# Substitutions in a helical minibinder against a Capnocytophaga DUF4178 protein

The starting design was a 73-residue minibinder that lay against a DUF4178 domain-containing protein from Capnocytophaga, making contact through two helices.

Target: MATIEQIKDYKICNIIEVTLGGILLEFHLNLKHLDSEKSISISASEEGETLLFSIGNYWKDKNNIKYEAYTIQRIDSDSSLSKLIGDKITNIEFGIGKTLYTEEQVIYYIMLQTNDSKCLFFNNGDECAYSLDKINKILADDIYGYKWEEIPPYLI

Starting design: SLKQEVIDYLKGVMLDLEFIRHLLVAYRKRLRQNEGLDPKEKAEMIAKVEAKIQEVKAIWRELKKFVKKLEAQ

Structure prediction before any mutation:
Amino acid sequence: MATIEQIKDYKICNIIEVTLGGILLEFHLNLKHLDSEKSISISASEEGETLLFSIGNYWKDKNNIKYEAYTIQRIDSDSSLSKLIGDKITNIEFGIGKTLYTEEQVIYYIMLQTNDSKCLFFNNGDECAYSLDKINKILADDIYGYKWEEIPPYLI
Amino acid sequence: SLKQEVIDYLKGVMLDLEFIRHLLVAYRKRLRQNEGLDPKEKAEMIAKVEAKIQEVKAIWRELKKFVKKLEAQ
């Protein structure tokens, strides 16, 4: 079983966004291993507040299409995220927090680096987003508390 | 079977709860962006929406536990 710290041997193949009325509600990073058929997806989705890992397959819509108000789109060359596509992941860190209401340990942040880019992905407060250019401000504005780790607290 | 029909129905309810959470999150974002609202009223409306989000999530978690229990039988 591959450990999550091995994500450095993966590249981002595509990123999918789910929006409603122009508001980003979910994102899904689909990663593929450089030298094998192994895949991982990283999602801000159904449970809120956390980022989730799924080992073995790309993300698939689990009937969110039931509500036609959603828009599901793959990121293309017009997005600022496009420069992450196809690049090897050179570093990854996990901002581990604890939910306010249930006090569960969760992944609030993922700091992802490629050779030319650094991007923060997050879902704390049930508001998923990402940034390439305001990372320090976003982390400084954090109100939930977090601690950087190289290995997330939960794997399959 | 009747058990499987109940499981499928409850999974549909869980998807409905996810949609409601998404609507509440989108509404909260619009509230935060609205600079025309009185700040005190805006803060009160946001607090109510945040409470509703947590209520929906709690119900969703309870249904997920119950569905998993049914599937294990």

The first helix supplied most of the contacts. Its Phe19 and His22 rested against the target's Tyr70, while Leu23, Val25 and Ala26 covered the target's strand residues Leu20, Leu25 and Ile23, respectively. The second helix faced an acidic target loop containing Glu46, Glu47 and Glu49.

All structures and binding effects described here were computed from models of the complex, not measured. Each design was compared with the baseline, the best design up to that point. Every substitution was in the binder.

## Tryptophan 60 to phenylalanine

This substitution was predicted to be strongly deleterious. Trp60, on the second helix, had lain against the target's Glu46 and Glu47. The smaller ring may have covered them less well, but the complex could not be modelled reliably, so the cause remained uncertain.

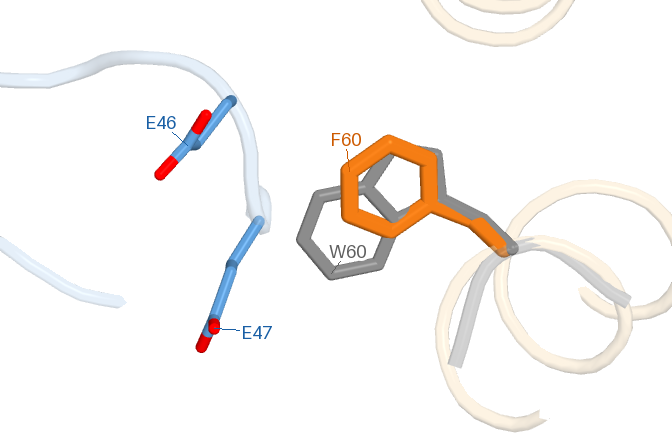
Tryptophan 60 to phenylalanine, overlaid on the earlier pose, with the old side chain gray, the new one orange and target Glu46 and Glu47 blue. The close-ups each come from a single predicted structure, whose polar contacts are dashed; the discussion ignores those that don't recur across predictions.

## Glutamate 18 to lysine, asparagine 34 to aspartate, glutamine 54 to asparagine

This design was predicted to bind better and became the baseline. Glu18 had placed a negative charge beside the target's Glu46, whereas Lys18 formed a salt bridge with target Glu26 and a hydrogen bond to the Asn64 backbone. Loop position 34 made no lasting contact in either form, and shortening residue 54 gave up packing on target Tyr101. Replacing repulsion with attraction was the likeliest explanation, although the charge reversal was never tested alone.

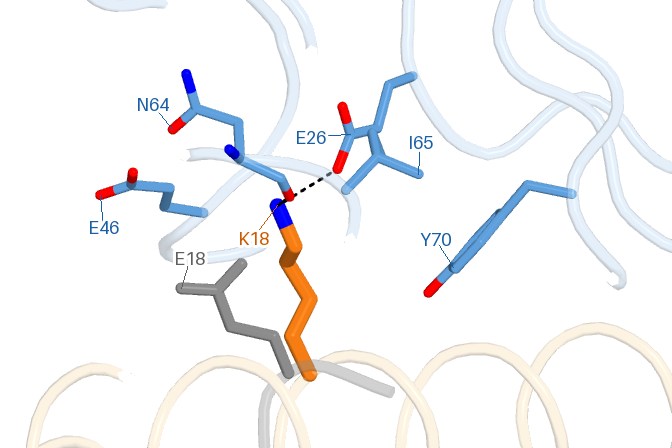
Glutamate 18 to lysine, with target Glu26, Glu46, Asn64 and Tyr70.

## Phenylalanine 19 to leucine, arginine 32 to histidine, arginine 61 to methionine

The combination came out far behind in the prediction, with no dependable binding arrangement. In the baseline, Phe19 sat among the target's Leu20, Tyr67, Ala69 and Tyr70, while the two arginines made little contact. Losing the aromatic ring was therefore the main suspect.

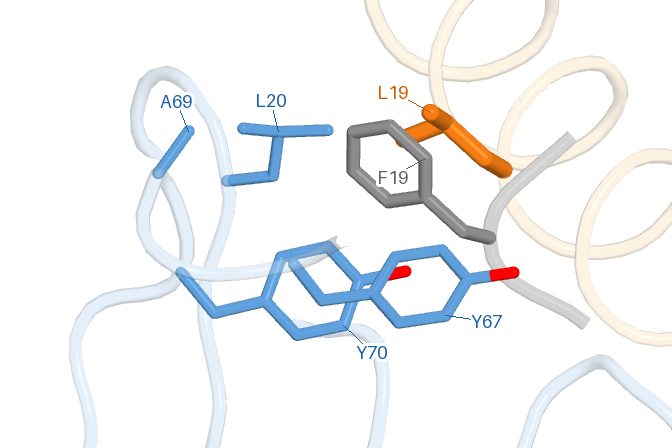
Phenylalanine 19 to leucine, with target Leu20, Tyr67, Ala69 and Tyr70.

## Lysine 64 to asparagine

This substitution was predicted to be neutral and was not kept. It removed a salt bridge from the second helix to the target's Glu47. Exposed ion pairs compete with water and often contribute little, which may have applied here.

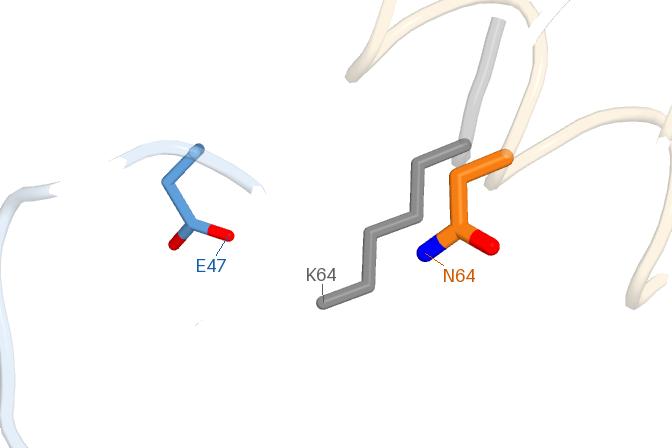
Lysine 64 to asparagine, with target Glu47.

## Glycine 12 to tryptophan, phenylalanine 19 to lysine, histidine 22 to methionine

This design was predicted to bind much worse and could not be placed with confidence. Gly12 had only grazed the target's Lys66, but His22 had packed against target Leu25, Glu26 and Tyr70, hydrogen-bonding to the last. Methionine could not supply that bond, and Lys19 brought charge to a largely hydrophobic patch. Either change, or the bulk of Trp12, could have been responsible.

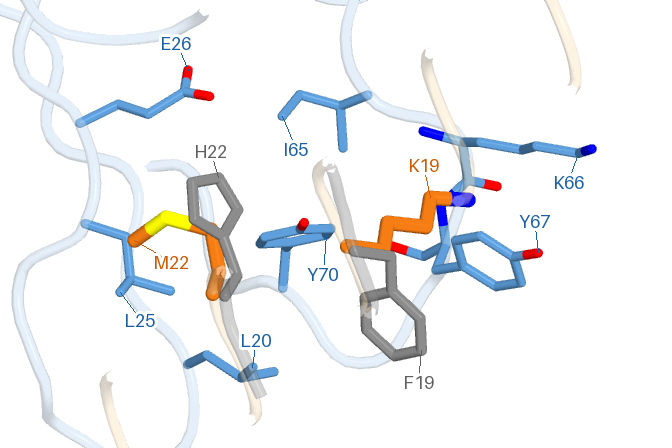
Histidine 22 to methionine and phenylalanine 19 to lysine, overlaid on the earlier pose, with target Leu20, Leu25, Glu26, Tyr67 and Tyr70.

## Aspartate 16 to asparagine

The design scored below the baseline. Asn16 kept the hydrogen bond to the target's Tyr67 but lost the salt bridge to Lys66, and neighbouring contacts from binder Leu15, Lys18 and Phe19 also lapsed. Since the two side chains are similar in shape, the negative charge probably helped seat this end of the first helix.

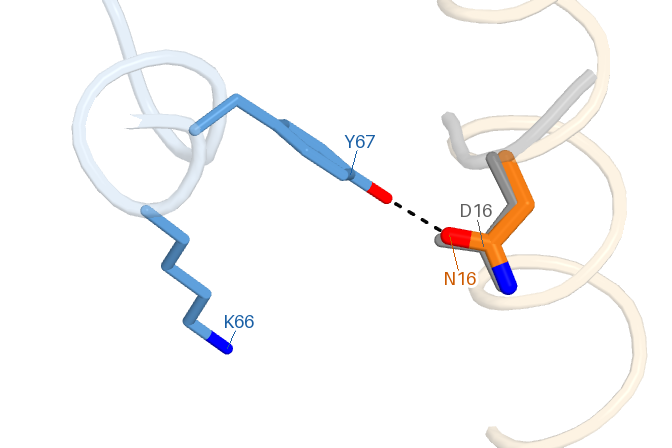
Aspartate 16 to asparagine, with target Lys66 and Tyr67.

## Arginine 21 to asparagine

This substitution was predicted to be deleterious. Arg21 had hydrogen-bonded to the backbone of the target's Glu46, which Asn21 scarcely reached. Binder Leu15 and Lys18 lost contacts too. A short polar side chain apparently offered this loop neither a hydrogen bond nor useful packing.

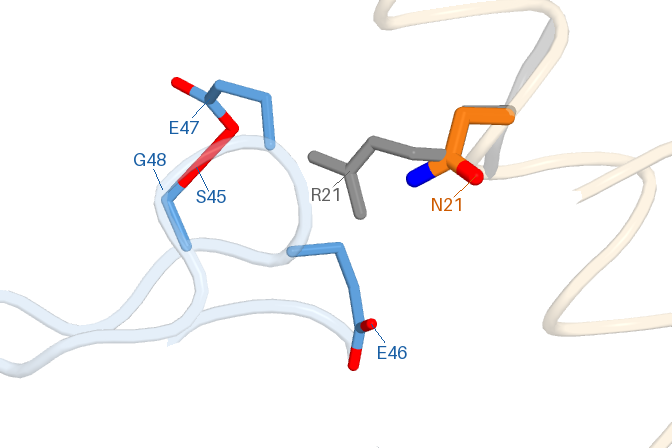
Arginine 21 to asparagine, with target Ser45, Glu46, Glu47 and Gly48.

## Phenylalanine 19 to leucine, alanine 26 to methionine, lysine 57 to methionine

The design scored far below the baseline and yielded no trustworthy complex. Besides losing the Phe19 ring, it enlarged Ala26, which had fitted against the target's Ile23, and removed the charge that paired Lys57 with target Glu49. Leu19 had again accompanied a large drop, though never on its own.

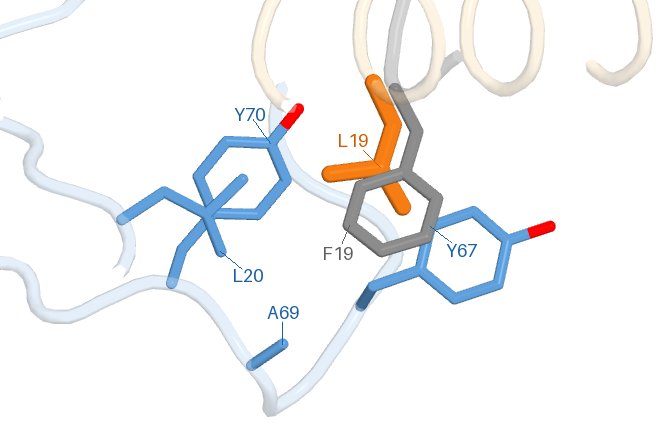
Phenylalanine 19 to leucine, overlaid on the earlier pose, with target Leu20, Tyr67, Ala69 and Tyr70.

## Phenylalanine 19 to valine, valine 25 to isoleucine, tryptophan 60 to phenylalanine

Together these were predicted to bind worse. Val19 still touched the target's Tyr67 and Tyr70 but no longer Leu20 or Ala69, suggesting an underfilled site. Ile25 kept target Leu25 and added Asp126. Phe60 packed on target Glu46 and Glu47 as tryptophan had, so the severe result for that substitution alone deserved caution.

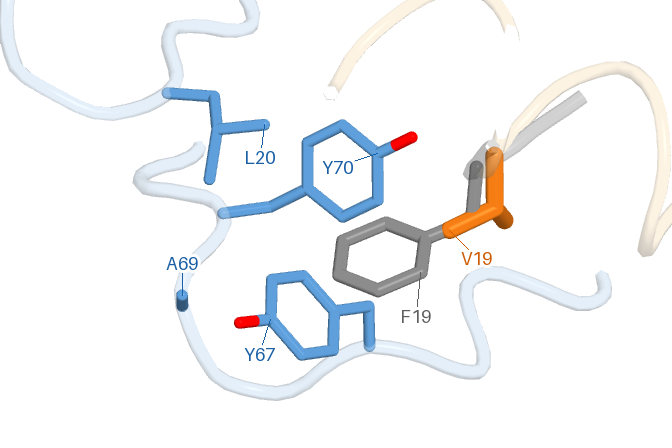
Phenylalanine 19 to valine, with target Leu20, Tyr67, Ala69 and Tyr70.

## Glycine 12 to valine, leucine 15 to lysine, aspartate 16 to glutamate

The prediction put this design level with the baseline, which stayed in place. Val12 made no lasting contact. Lys15 exchanged packing on the target's Asn64 and Lys66 for packing and a backbone hydrogen bond at Asn63. Glu16 kept the bond to target Tyr67 but lost the Lys66 salt bridge, while binder Arg28 gained one with target Glu127. Gains and losses may have cancelled.

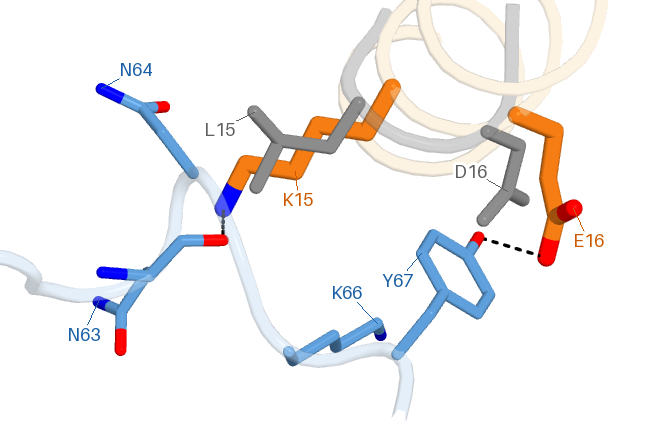
Leucine 15 to lysine and aspartate 16 to glutamate, with target Asn63, Asn64, Lys66 and Tyr67.

## Leucine 23 to tryptophan

This substitution was neutral in the prediction and was not adopted. Both side chains packed on the target's Leu20. The position evidently had room for a large ring, but the extra surface found no new partner.

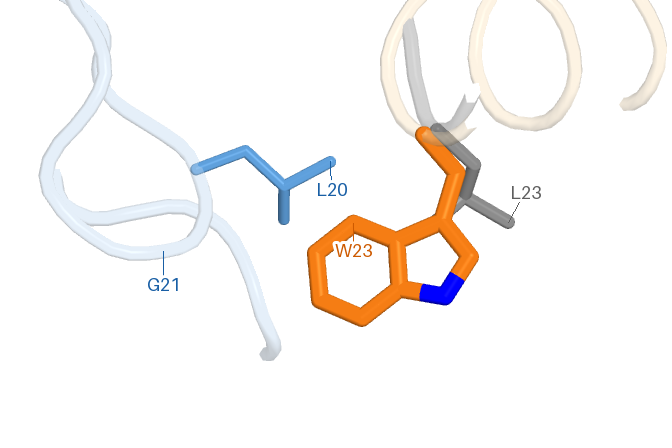
Leucine 23 to tryptophan, with target Leu20 and Gly21.

## Isoleucine 53 to histidine

The design came out behind in the prediction. Ile53, on the second helix, had made no persistent target contact, and His53 only brushed the target's Glu46. Binder Arg21 and Lys29 actually gained contacts, so the interface did not explain the decline.

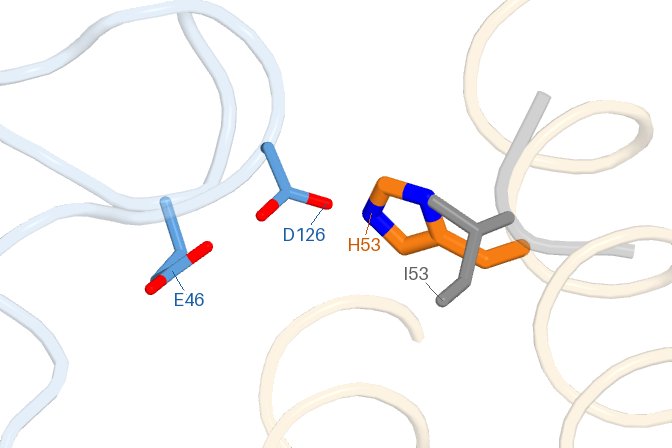
Isoleucine 53 to histidine, with target Glu46 and Asp126.

## Phenylalanine 19 to valine, arginine 21 to methionine, asparagine 54 to serine

This set was predicted to be strongly deleterious, and its placement on the target was uncertain. It removed both the Phe19 ring and the side chain that bonded to the target's Glu46 backbone, while Asn54 had no regular contact to lose. The individual effects could not be separated.

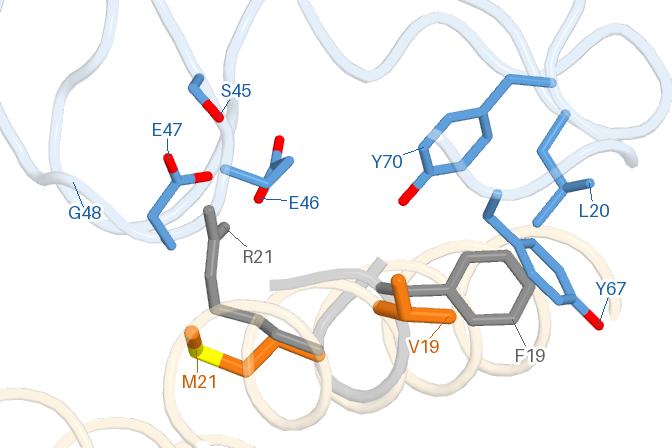
Phenylalanine 19 to valine and arginine 21 to methionine, with target Leu20, Glu46, Tyr67 and Tyr70.

## Arginine 32 to lysine

The design scored above the baseline and replaced it. Arg32, late in the first helix, had made no stable contact in that baseline, whereas Lys32 formed a salt bridge with the target's Glu127. Binder Arg21 also gained bonds to target Ser45 and Asp126. As the charge was unchanged, the benefit probably came from geometry.

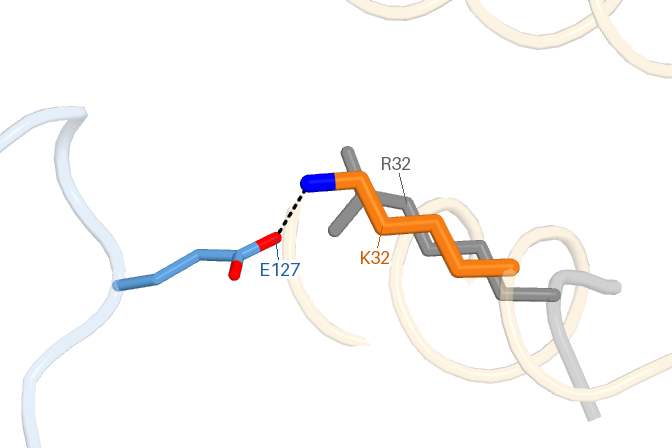
Arginine 32 to lysine, with target Glu127.

## Lysine 18 to alanine, leucine 23 to phenylalanine, alanine 26 to serine

These substitutions were predicted to weaken binding greatly and left no reliable model of the complex. Ala18 could not keep the bonds to the target's Glu26 and Asn64, and Ser26 introduced a hydroxyl where alanine had met target Ile23. Phe23 seemed the least likely cause, since tryptophan had been tolerated there.

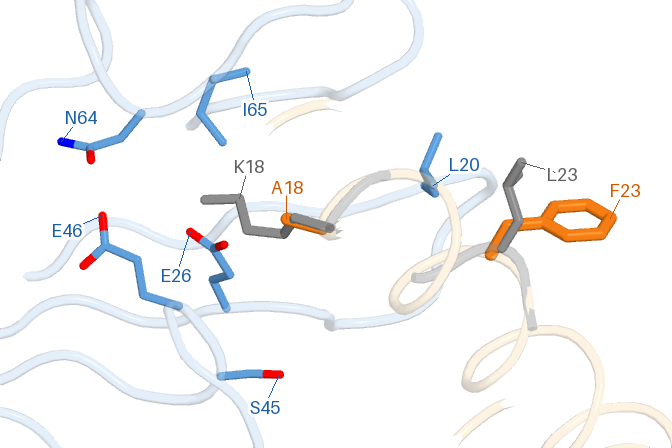
Lysine 18 to alanine and leucine 23 to phenylalanine, overlaid on the earlier pose, with target Leu20, Glu26 and Asn64.

## Phenylalanine 19 to glutamate, histidine 22 to arginine, tryptophan 60 to tyrosine

This design fell far behind in the prediction. Glu19 hydrogen-bonded to the target's Tyr70 and Tyr67 backbone but lost Leu20 and Ala69. Arg22 paired with target Glu26 while giving up Leu25 packing and hydrogen bonds to Ser45 and Tyr70. Tyr60 kept the contact with target Glu47. The new polar bonds apparently could not repay the lost packing and the cost of stripping water from charged groups.

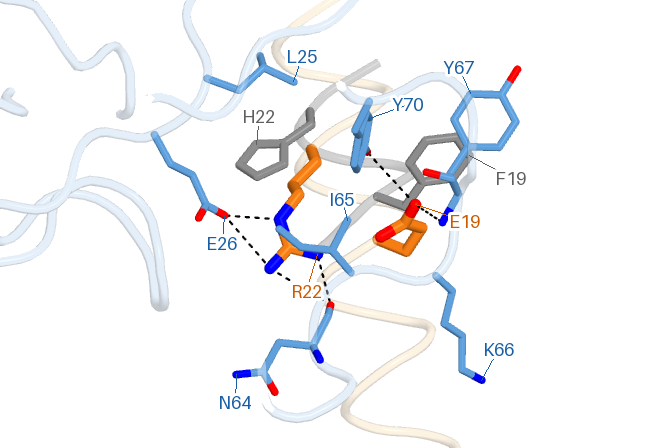
Phenylalanine 19 to glutamate and histidine 22 to arginine, with target Leu25, Glu26, Tyr67 and Tyr70.

## Valine 25 to arginine

This single substitution was predicted to bind much worse, and no convincing complex emerged. Val25 had rested on the target's Leu25. Although acidic target residues lay nearby, a long charged side chain probably fitted poorly into this hydrophobic contact.

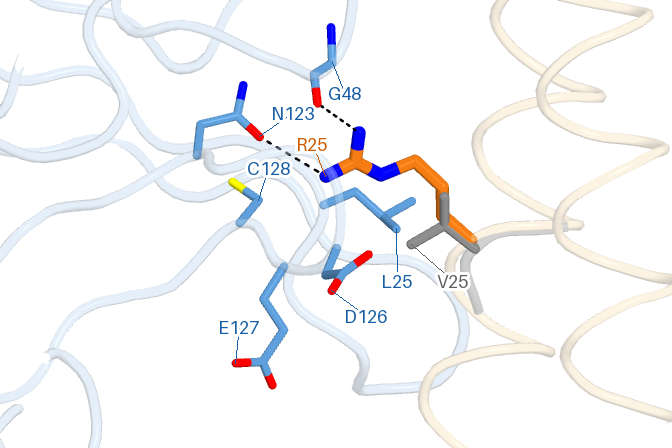
Valine 25 to arginine, with target Leu25, Asp126 and Glu127.

## Arginine 21 to isoleucine

This substitution was predicted to be beneficial and was carried forward. Arg21 had bonded to the target's Ser45, Glu46 and Asp126, whereas Ile21 simply packed on Glu47. Binder Lys18 and His22 also gained contacts with that glutamate, and Val25 reached target Glu46. A compact hydrophobic side chain may have let the loop settle against the helix, supplying packing that asparagine had not.

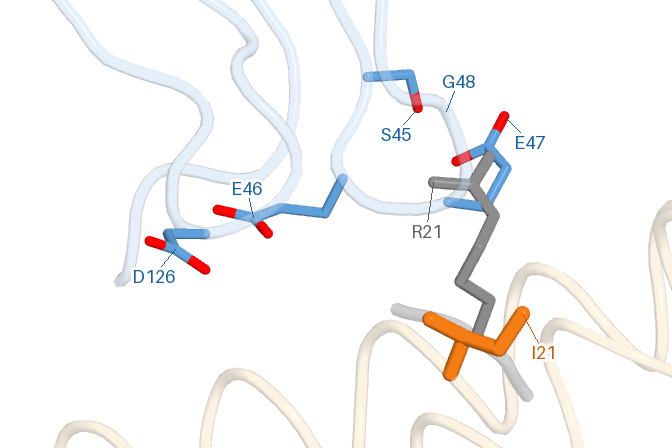
Arginine 21 to isoleucine, with target Ser45, Glu46, Glu47 and Asp126.

## The resulting design

The Ile21 design was the best overall. It had a confidently modelled interface and was predicted to bind far better than the start. It carried Lys18, Ile21, Lys32, Asp34 and Asn54, although the Lys32 salt bridge no longer appeared in its model.

Final design: SLKQEVIDYLKGVMLDLKFIIHLLVAYRKRLKQDEGLDPKEKAEMIAKVEAKINEVKAIWRELKKFVKKLEAQ

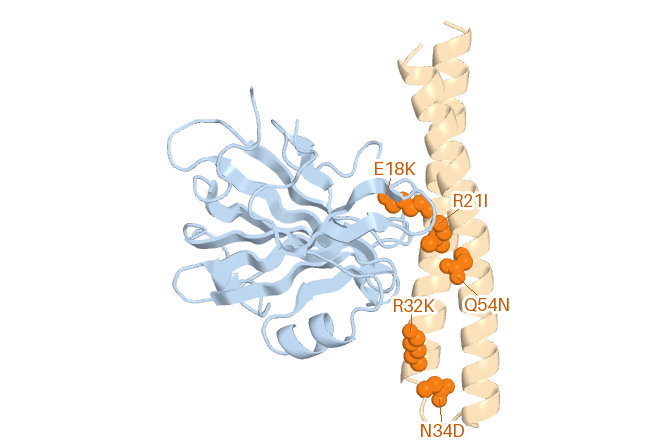
The final complex, with the target pale blue, the binder pale orange and side chains that differ from the start as orange spheres.

## What the predictions favor against this target

The predictions favored a first helix with a hydrophobic centre: phenylalanine at 19 among the target's Leu20, Tyr67, Ala69 and Tyr70, histidine at 22 bonding to Tyr70, and small nonpolar residues at 25 and 26. Every design that replaced Phe19, His22 or Ala26 scored lower, though always with other substitutions present.

Around that centre, they favored a negative charge at binder position 16 near target Lys66, lysine at 18 facing target Glu26, and isoleucine at 21 against target Glu47. Tryptophan remained the safest choice at 60, and lysine was preferred at 32, while positions 23 and 64 each tolerated a change.

The changes to avoid were arginine at 25, asparagine at 16 or 21, histidine at 53 and, probably, smaller or charged residues at 19. Even on this acidic surface, close packing could be worth more in the predictions than another salt bridge.